# Designing a minibinder against a sigma-70 family sigma factor

A single tyrosine stands out among the alanines, leucines and charged side chains of this largely helical site on a bacterial sigma-70 family RNA polymerase sigma factor. The binder is a 66-residue miniprotein that meets it with two helices. Every structure here, and every gain, loss or tie, is a computed estimate rather than a measurement.

Target sequence: MGGRAGELAASGTPAAAGLLAELYEKHAAAVYGRCRYLLKDDAEAKDALQDVFVKVLRALSEFRAAASPTTWILRIATHHCLNLLRARRALWRDQLRMVQGGRRQETESPDRRELVRLLLALASEEAQEIAVLYFVDELTQAEIAQETGRSLPTVRKRLREFLVCAREALGIELEGGDL

Starting binder: DAYERAERVMLELLDRVAETTPDLEEAVRKVKAVFAAFREFRGRNERSDDPALVAEFADAARRRIA

Each round makes its swaps in the baseline, the best design so far. Swapped positions always belong to the binder.

## Round 1

The swaps are V to L at position 31, F to N at 35 and E to W at 46, all in helix 2. V31 rests against target L20 and L57, F35 against target Q50, F53 and V54, and E46 only grazes target K46.

Under these swaps, predicted binding is far worse, and the baseline stays. The variant has no reliable placement. Losing the aromatic ring over a hydrophobic patch is a plausible cause, though no swap is tested alone.

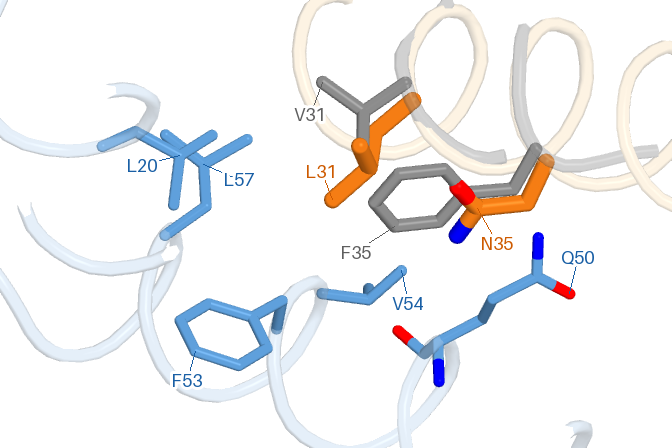
F to N at 35 and V to L at 31 near target L20, F53, V54 and L57, with old side chains gray, new ones orange and target residues blue. Throughout, dashed lines are the polar contacts of just the one model drawn; some don't hold up in repeat predictions, and the text doesn't count them.

## Round 2

R goes to T at position 8, in helix 1, and D to S at 23, in a loop. Neither old residue touches the target consistently.

For this variant, the predicted affinity improves, and both swaps enter the baseline. The new residues make no lasting contact either, so the interface does not explain the gain.

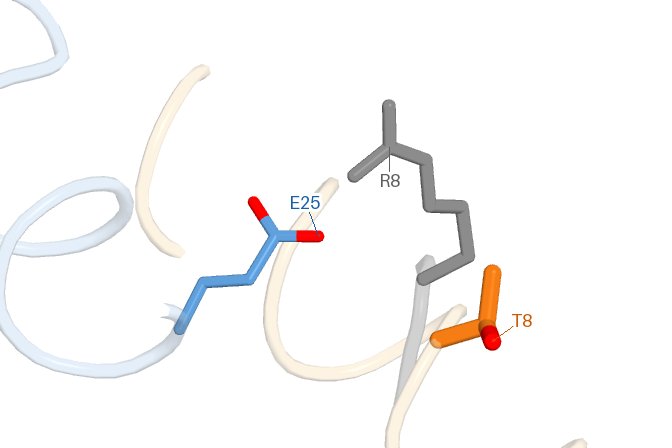
R to T at position 8, with target E25.

## Round 3

S goes to Y at position 23 and R to T at 39. S23 has no regular partner, while R39 lies along target D47 and hydrogen-bonds to target Q50.

As a variant of the baseline, this is predicted to be a far weaker binder, and it is dropped. Its position on the target is uncertain. Threonine, short and uncharged, may be unable to replace arginine's reach toward D47.

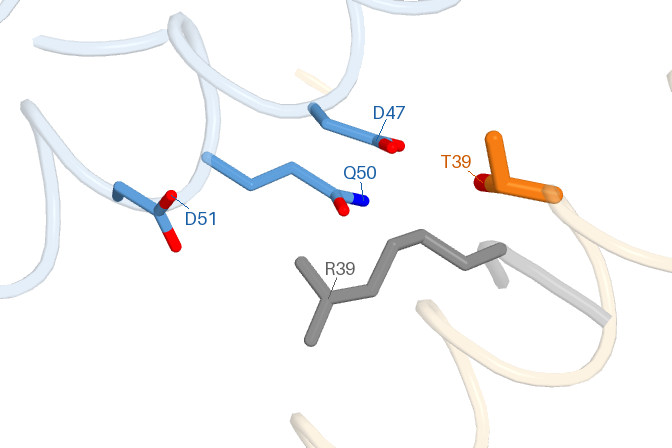
R to T at position 39, with target D47, Q50 and D51.

## Round 4

M goes to L at position 10 and L to I at 24. M10 leans on target Y24, and binder L24 on target L57.

These swaps in the binder: likely on par with the baseline, which stays. Both new residues keep the same partners, and binder L14 also reaches target Y24. Similar hydrophobic side chains appear to do similar work here.

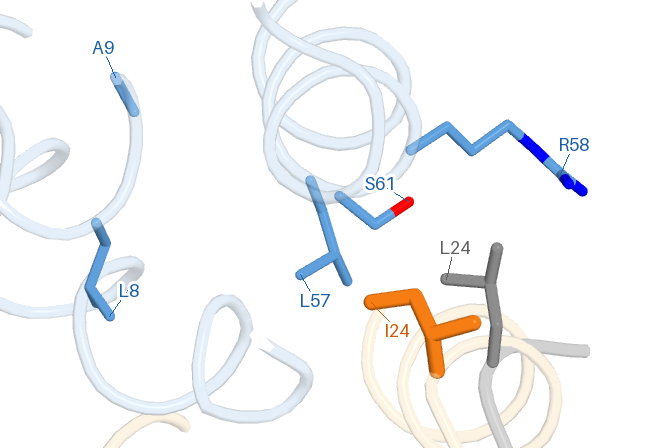
L to I at position 24, with target L8, A9, L57 and R58.

## Round 5

The swaps are L to K at position 11, E to A at 25 and K to M at 32. L11 covers target A21, Y24 and E25. Binder E25 forms a salt bridge with target R58, and K32 touches target V54 while sitting near R58's like charge.

Status of the trio: predicted affinity greatly diminished, baseline unchanged. No dependable pose emerges. Charging a packing position and removing a salt bridge could each outweigh any relief of repulsion.

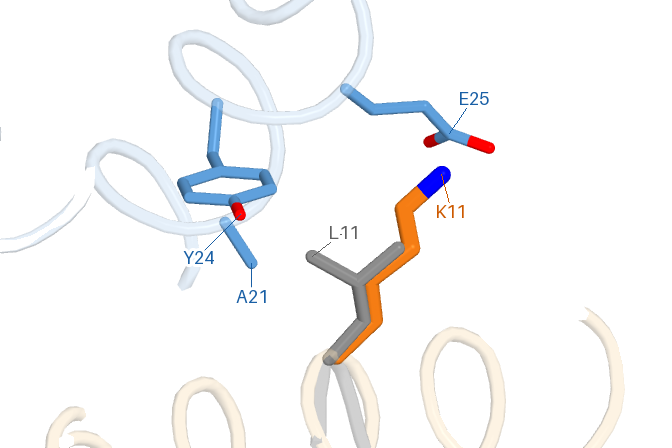
L to K at position 11, with target A21, Y24 and E25.

## Round 6

A goes to L at position 18, and S back to D at 23. Binder A18 sits against target A17, and S23 makes no stable contact.

Under this pair, modelled binding is much worse, so neither is kept. The model cannot place the variant with confidence. Since the starting design accommodates D23, suspicion falls on leucine crowding a close alanine-to-alanine contact.

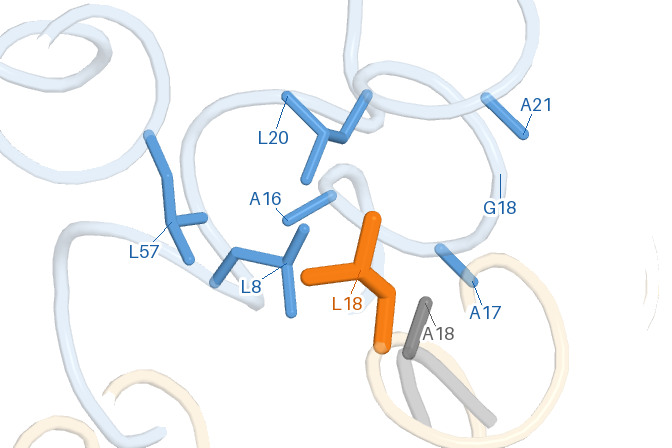
A to L at position 18, with target A16, A17, G18 and L20.

## Round 7

L goes to F at position 11 and S to A at 23. L11 lies across target A21, Y24 and E25, while S23 has no consistent target neighbor.

For this variant, the computed affinity declines sharply, and the baseline stands. No trustworthy complex results. The ring may fit less well than leucine, or the loop may favor serine.

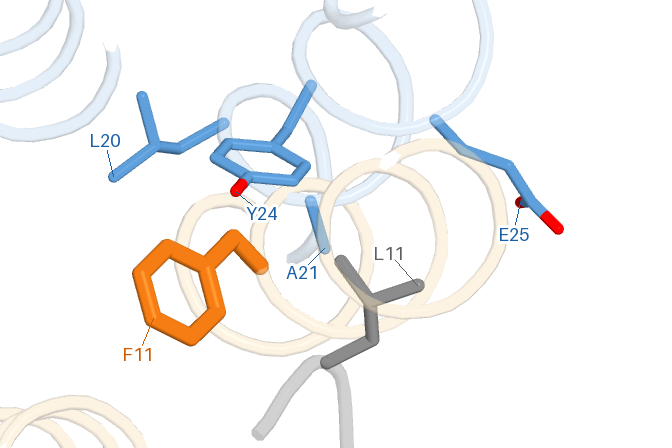
L to F at position 11, with target A21, Y24 and E25.

## Round 8

E goes to R at position 25 and K to R at 32. Binder E25 pairs with target R58, and K32 rests on target V54 close to that same arginine.

As a variant of the baseline, this is expected to bind far more weakly and is set aside. Its docking is unresolved. Trading an acid for a base beside R58 probably turns attraction into repulsion.

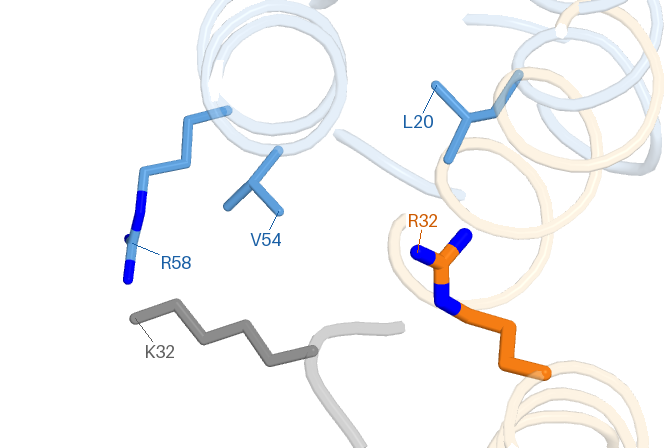
K to R at position 32, with target L20, V54 and R58.

## Round 9

E goes to R at position 7 and M to R at 10. E7 brushes target Y24, and M10 presses against it.

The two arginines in the binder: likely a far poorer binder than the baseline, which is retained. No clear pose is found. The tyrosine may prefer an uncharged neighbor at 10, as methionine and leucine both are.

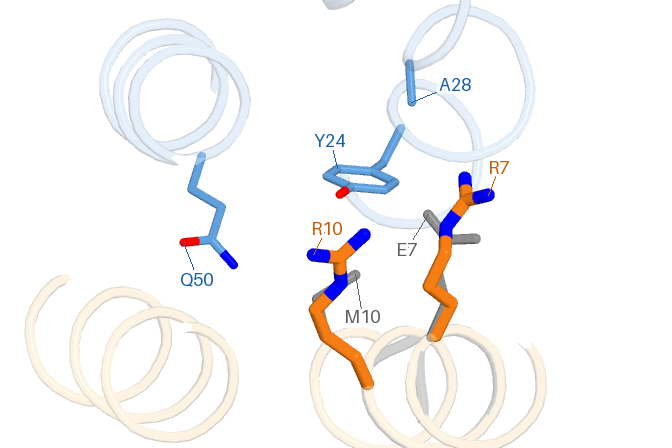
M to R at 10 and E to R at 7, with target Y24, A28 and Q50.

## Round 10

The swaps are L to P at position 24, A to R at 27 and V to L at 31. Binder L24 contacts target L57, A27 just reaches it, and V31 meets target L20 and L57.

Status of these swaps: predicted affinity far below the baseline, with none carried forward. The binding geometry is uncertain. Proline could disturb helix 2, and the larger side chains could crowd L57.

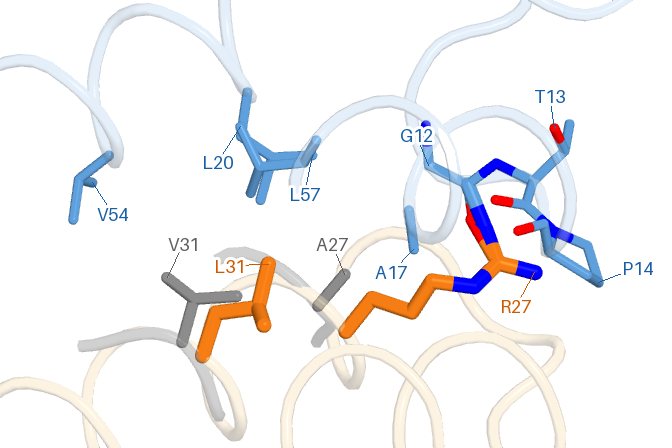
A to R at 27 and V to L at 31, with target P14, A17, L20 and L57.

## Round 11

V goes to D at position 28 and F to A at 38. V28 nestles against target L57 and R58, while F38 skims target Q50.

Under these swaps, predicted binding is far worse, and both are discarded. The variant finds no convincing placement. Burying aspartate against leucine is probably costly even near an arginine, and F38 may also support the binder's own fold.

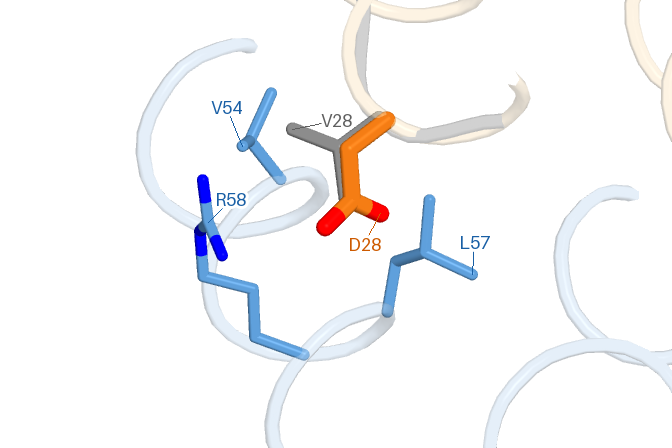
V to D at position 28, with target V54, L57 and R58.

## Round 12

L goes to F at position 11 and F to Q at 38. L11 touches target A21, Y24 and E25, and F38 has only slight contact with target Q50.

For this variant, the predicted affinity declines, and the baseline holds. F11 keeps leucine's partners and Q38 hydrogen-bonds to Q50, so the contacts do not explain the loss. F11 can evidently sit at the interface, although both variants carrying it fare worse.

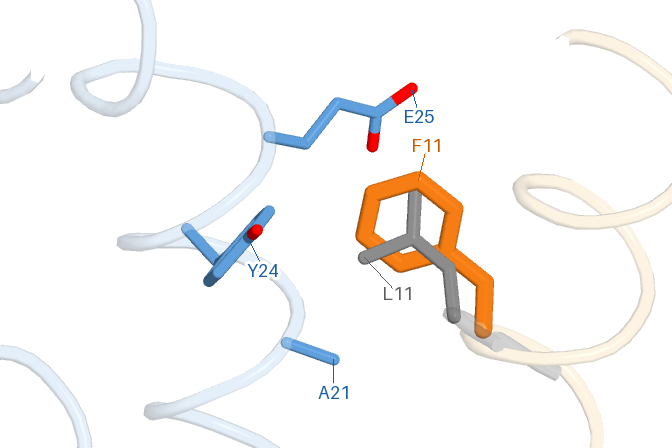
L to F at position 11, with target A21, Y24 and E25.

## Round 13

The swaps are A to Y at position 18, V to Y at 31 and F to N at 38. Binder A18 meets target A17, V31 meets target L20 and L57, and F38 grazes target Q50.

As a variant of the baseline, this is a far weaker binder in the prediction and is not kept. Y18 reaches target L8 and L20 and hydrogen-bonds to the backbone of target A9. Y31 keeps valine's partners, and binder N38 and R42 hydrogen-bond to Q50.

However, the pose shifts: binder L14 loses target A21, and binder F35 loses target Y24 and F53. The bulky tyrosines may pry the binder out of its closer fit.

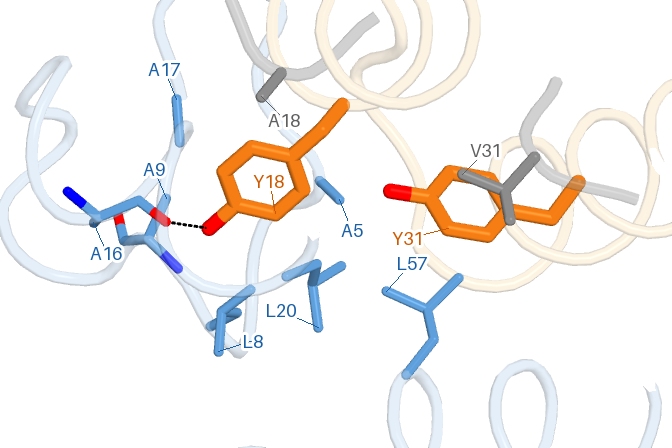
A to Y at 18 and V to Y at 31, with target L8, A9, L20 and L57.

## Round 14

The swaps are A to V at position 18, A to E at 27 and R to D at 42. Binder A18 contacts target A17, and A27 lightly touches target L57. R42 runs along target K46 and forms a salt bridge with target D47.

This set in the binder: likely much poorer than the baseline, which continues. No pose is well supported. Aspartate may repel D47, and position 18 again gains bulk.

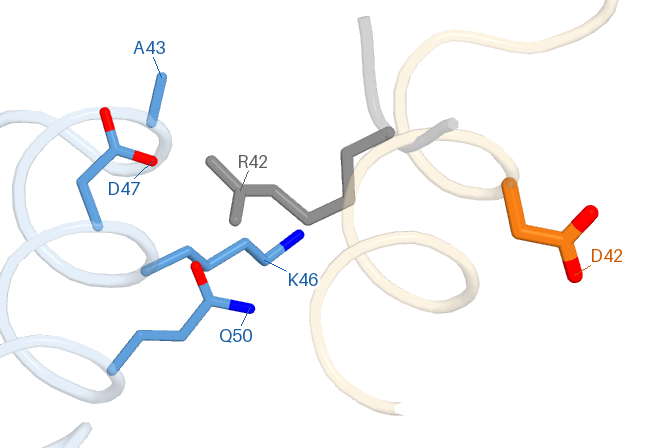
R to D at position 42, with target K46, D47 and Q50.

## Round 15

E goes to K at position 25 and F to L at 38. Binder E25 is salt-bridged to target R58, and F38 sits at the fringe of target Q50.

Status of the pair: computed affinity heavily diminished, baseline unchanged. The model settles on no reliable arrangement. As in round 8, a positive charge facing R58 is a likely problem, though losing F38 may contribute.

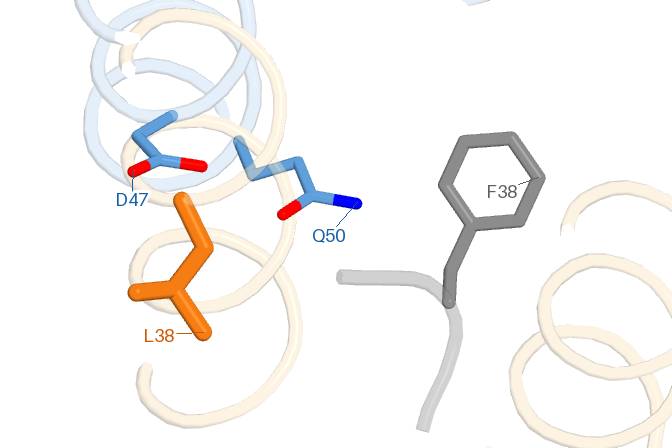
F to L at position 38, with target D47 and Q50.

## Round 16

L goes to F at position 24 and R to K at 39. Binder L24 rests on target L57, while R39 contacts target D47 and hydrogen-bonds to target Q50.

Under these swaps, predicted binding is better, and both join the baseline. F24 stays against L57, K39 forms a salt bridge with D47, and binder R42 now hydrogen-bonds to Q50. Binder E7 gains contact with target Y24 as binder F35 loses it. The larger hydrophobic surface, the rearranged polar contacts or both may account for the gain.

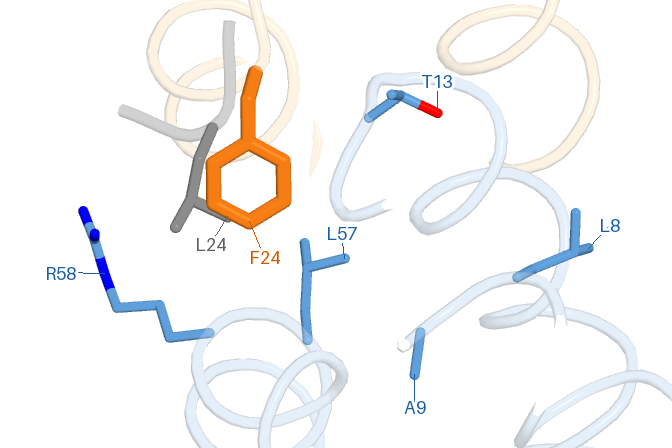
L to F at position 24, with target L8, T13, L57 and R58.

## Round 17

The swaps are L to F at position 14, D to R at 15 and T to A at 21. L14 lies against target L20 and A21. D15 just touches target G18 and A21, and the loop residue T21 grazes target P14.

For this variant, the predicted affinity improves, and it becomes the baseline. F14 keeps leucine's partners, R15 lies over target A21 and forms a salt bridge with target E25, and binder A21 settles against target P14. Binder V17, A18 and F24 gain contacts with target A17, A15 and G12, respectively. Better charge pairing and a closer approach are plausible reasons, but no single swap can be credited.

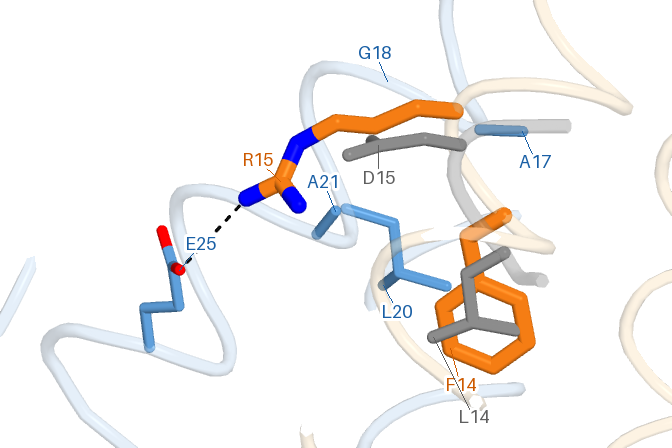
L to F at 14 and D to R at 15, with target L20, A21 and E25.

## What the predictions favor

The best design overall comes from round 17 and carries the swaps of rounds 2, 16 and 17. It is predicted to bind far better than the start, with a confidently modelled interface.

Final binder: DAYERAETVMLELFRRVAETAPSFEEAVRKVKAVFAAFKEFRGRNERSDDPALVAEFADAARRRIA

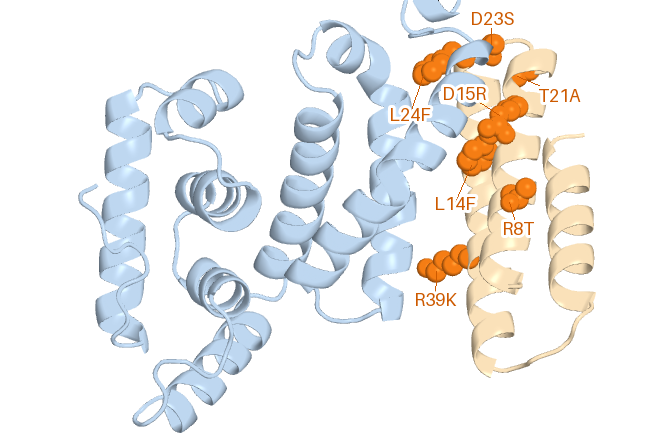
The final complex, with the target pale blue, the binder pale orange and side chains that differ from the start as orange spheres.

Because swaps come in groups, preferences at single positions are inferences. In binder helix 1, the predictions favor methionine or leucine at 10, leucine at 11 and phenylalanine at 14, covering target L20, A21 and Y24. Alanines at binder 18 and 21 suit the close approach to target P14, A15 and A17.

In binder helix 2, they favor valines at 28 and 31 against target L57, and phenylalanine at 35 over target Q50, F53 and V54. Binder 24 suits a hydrophobic residue, with the final phenylalanine lying against target G12, T13 and A16.

Around this core, the favored charges are complementary: arginine at binder 15 for target E25, glutamate at binder 25 for target R58, and lysine at 39 with arginine at 42 for target D47.

The predictions argue against added bulk at binder 18 and 31, charges at 10, 11 and 28, and charge reversal at 25 or 42. Every variant that replaces binder F38 also fares worse, despite its marginal target contact.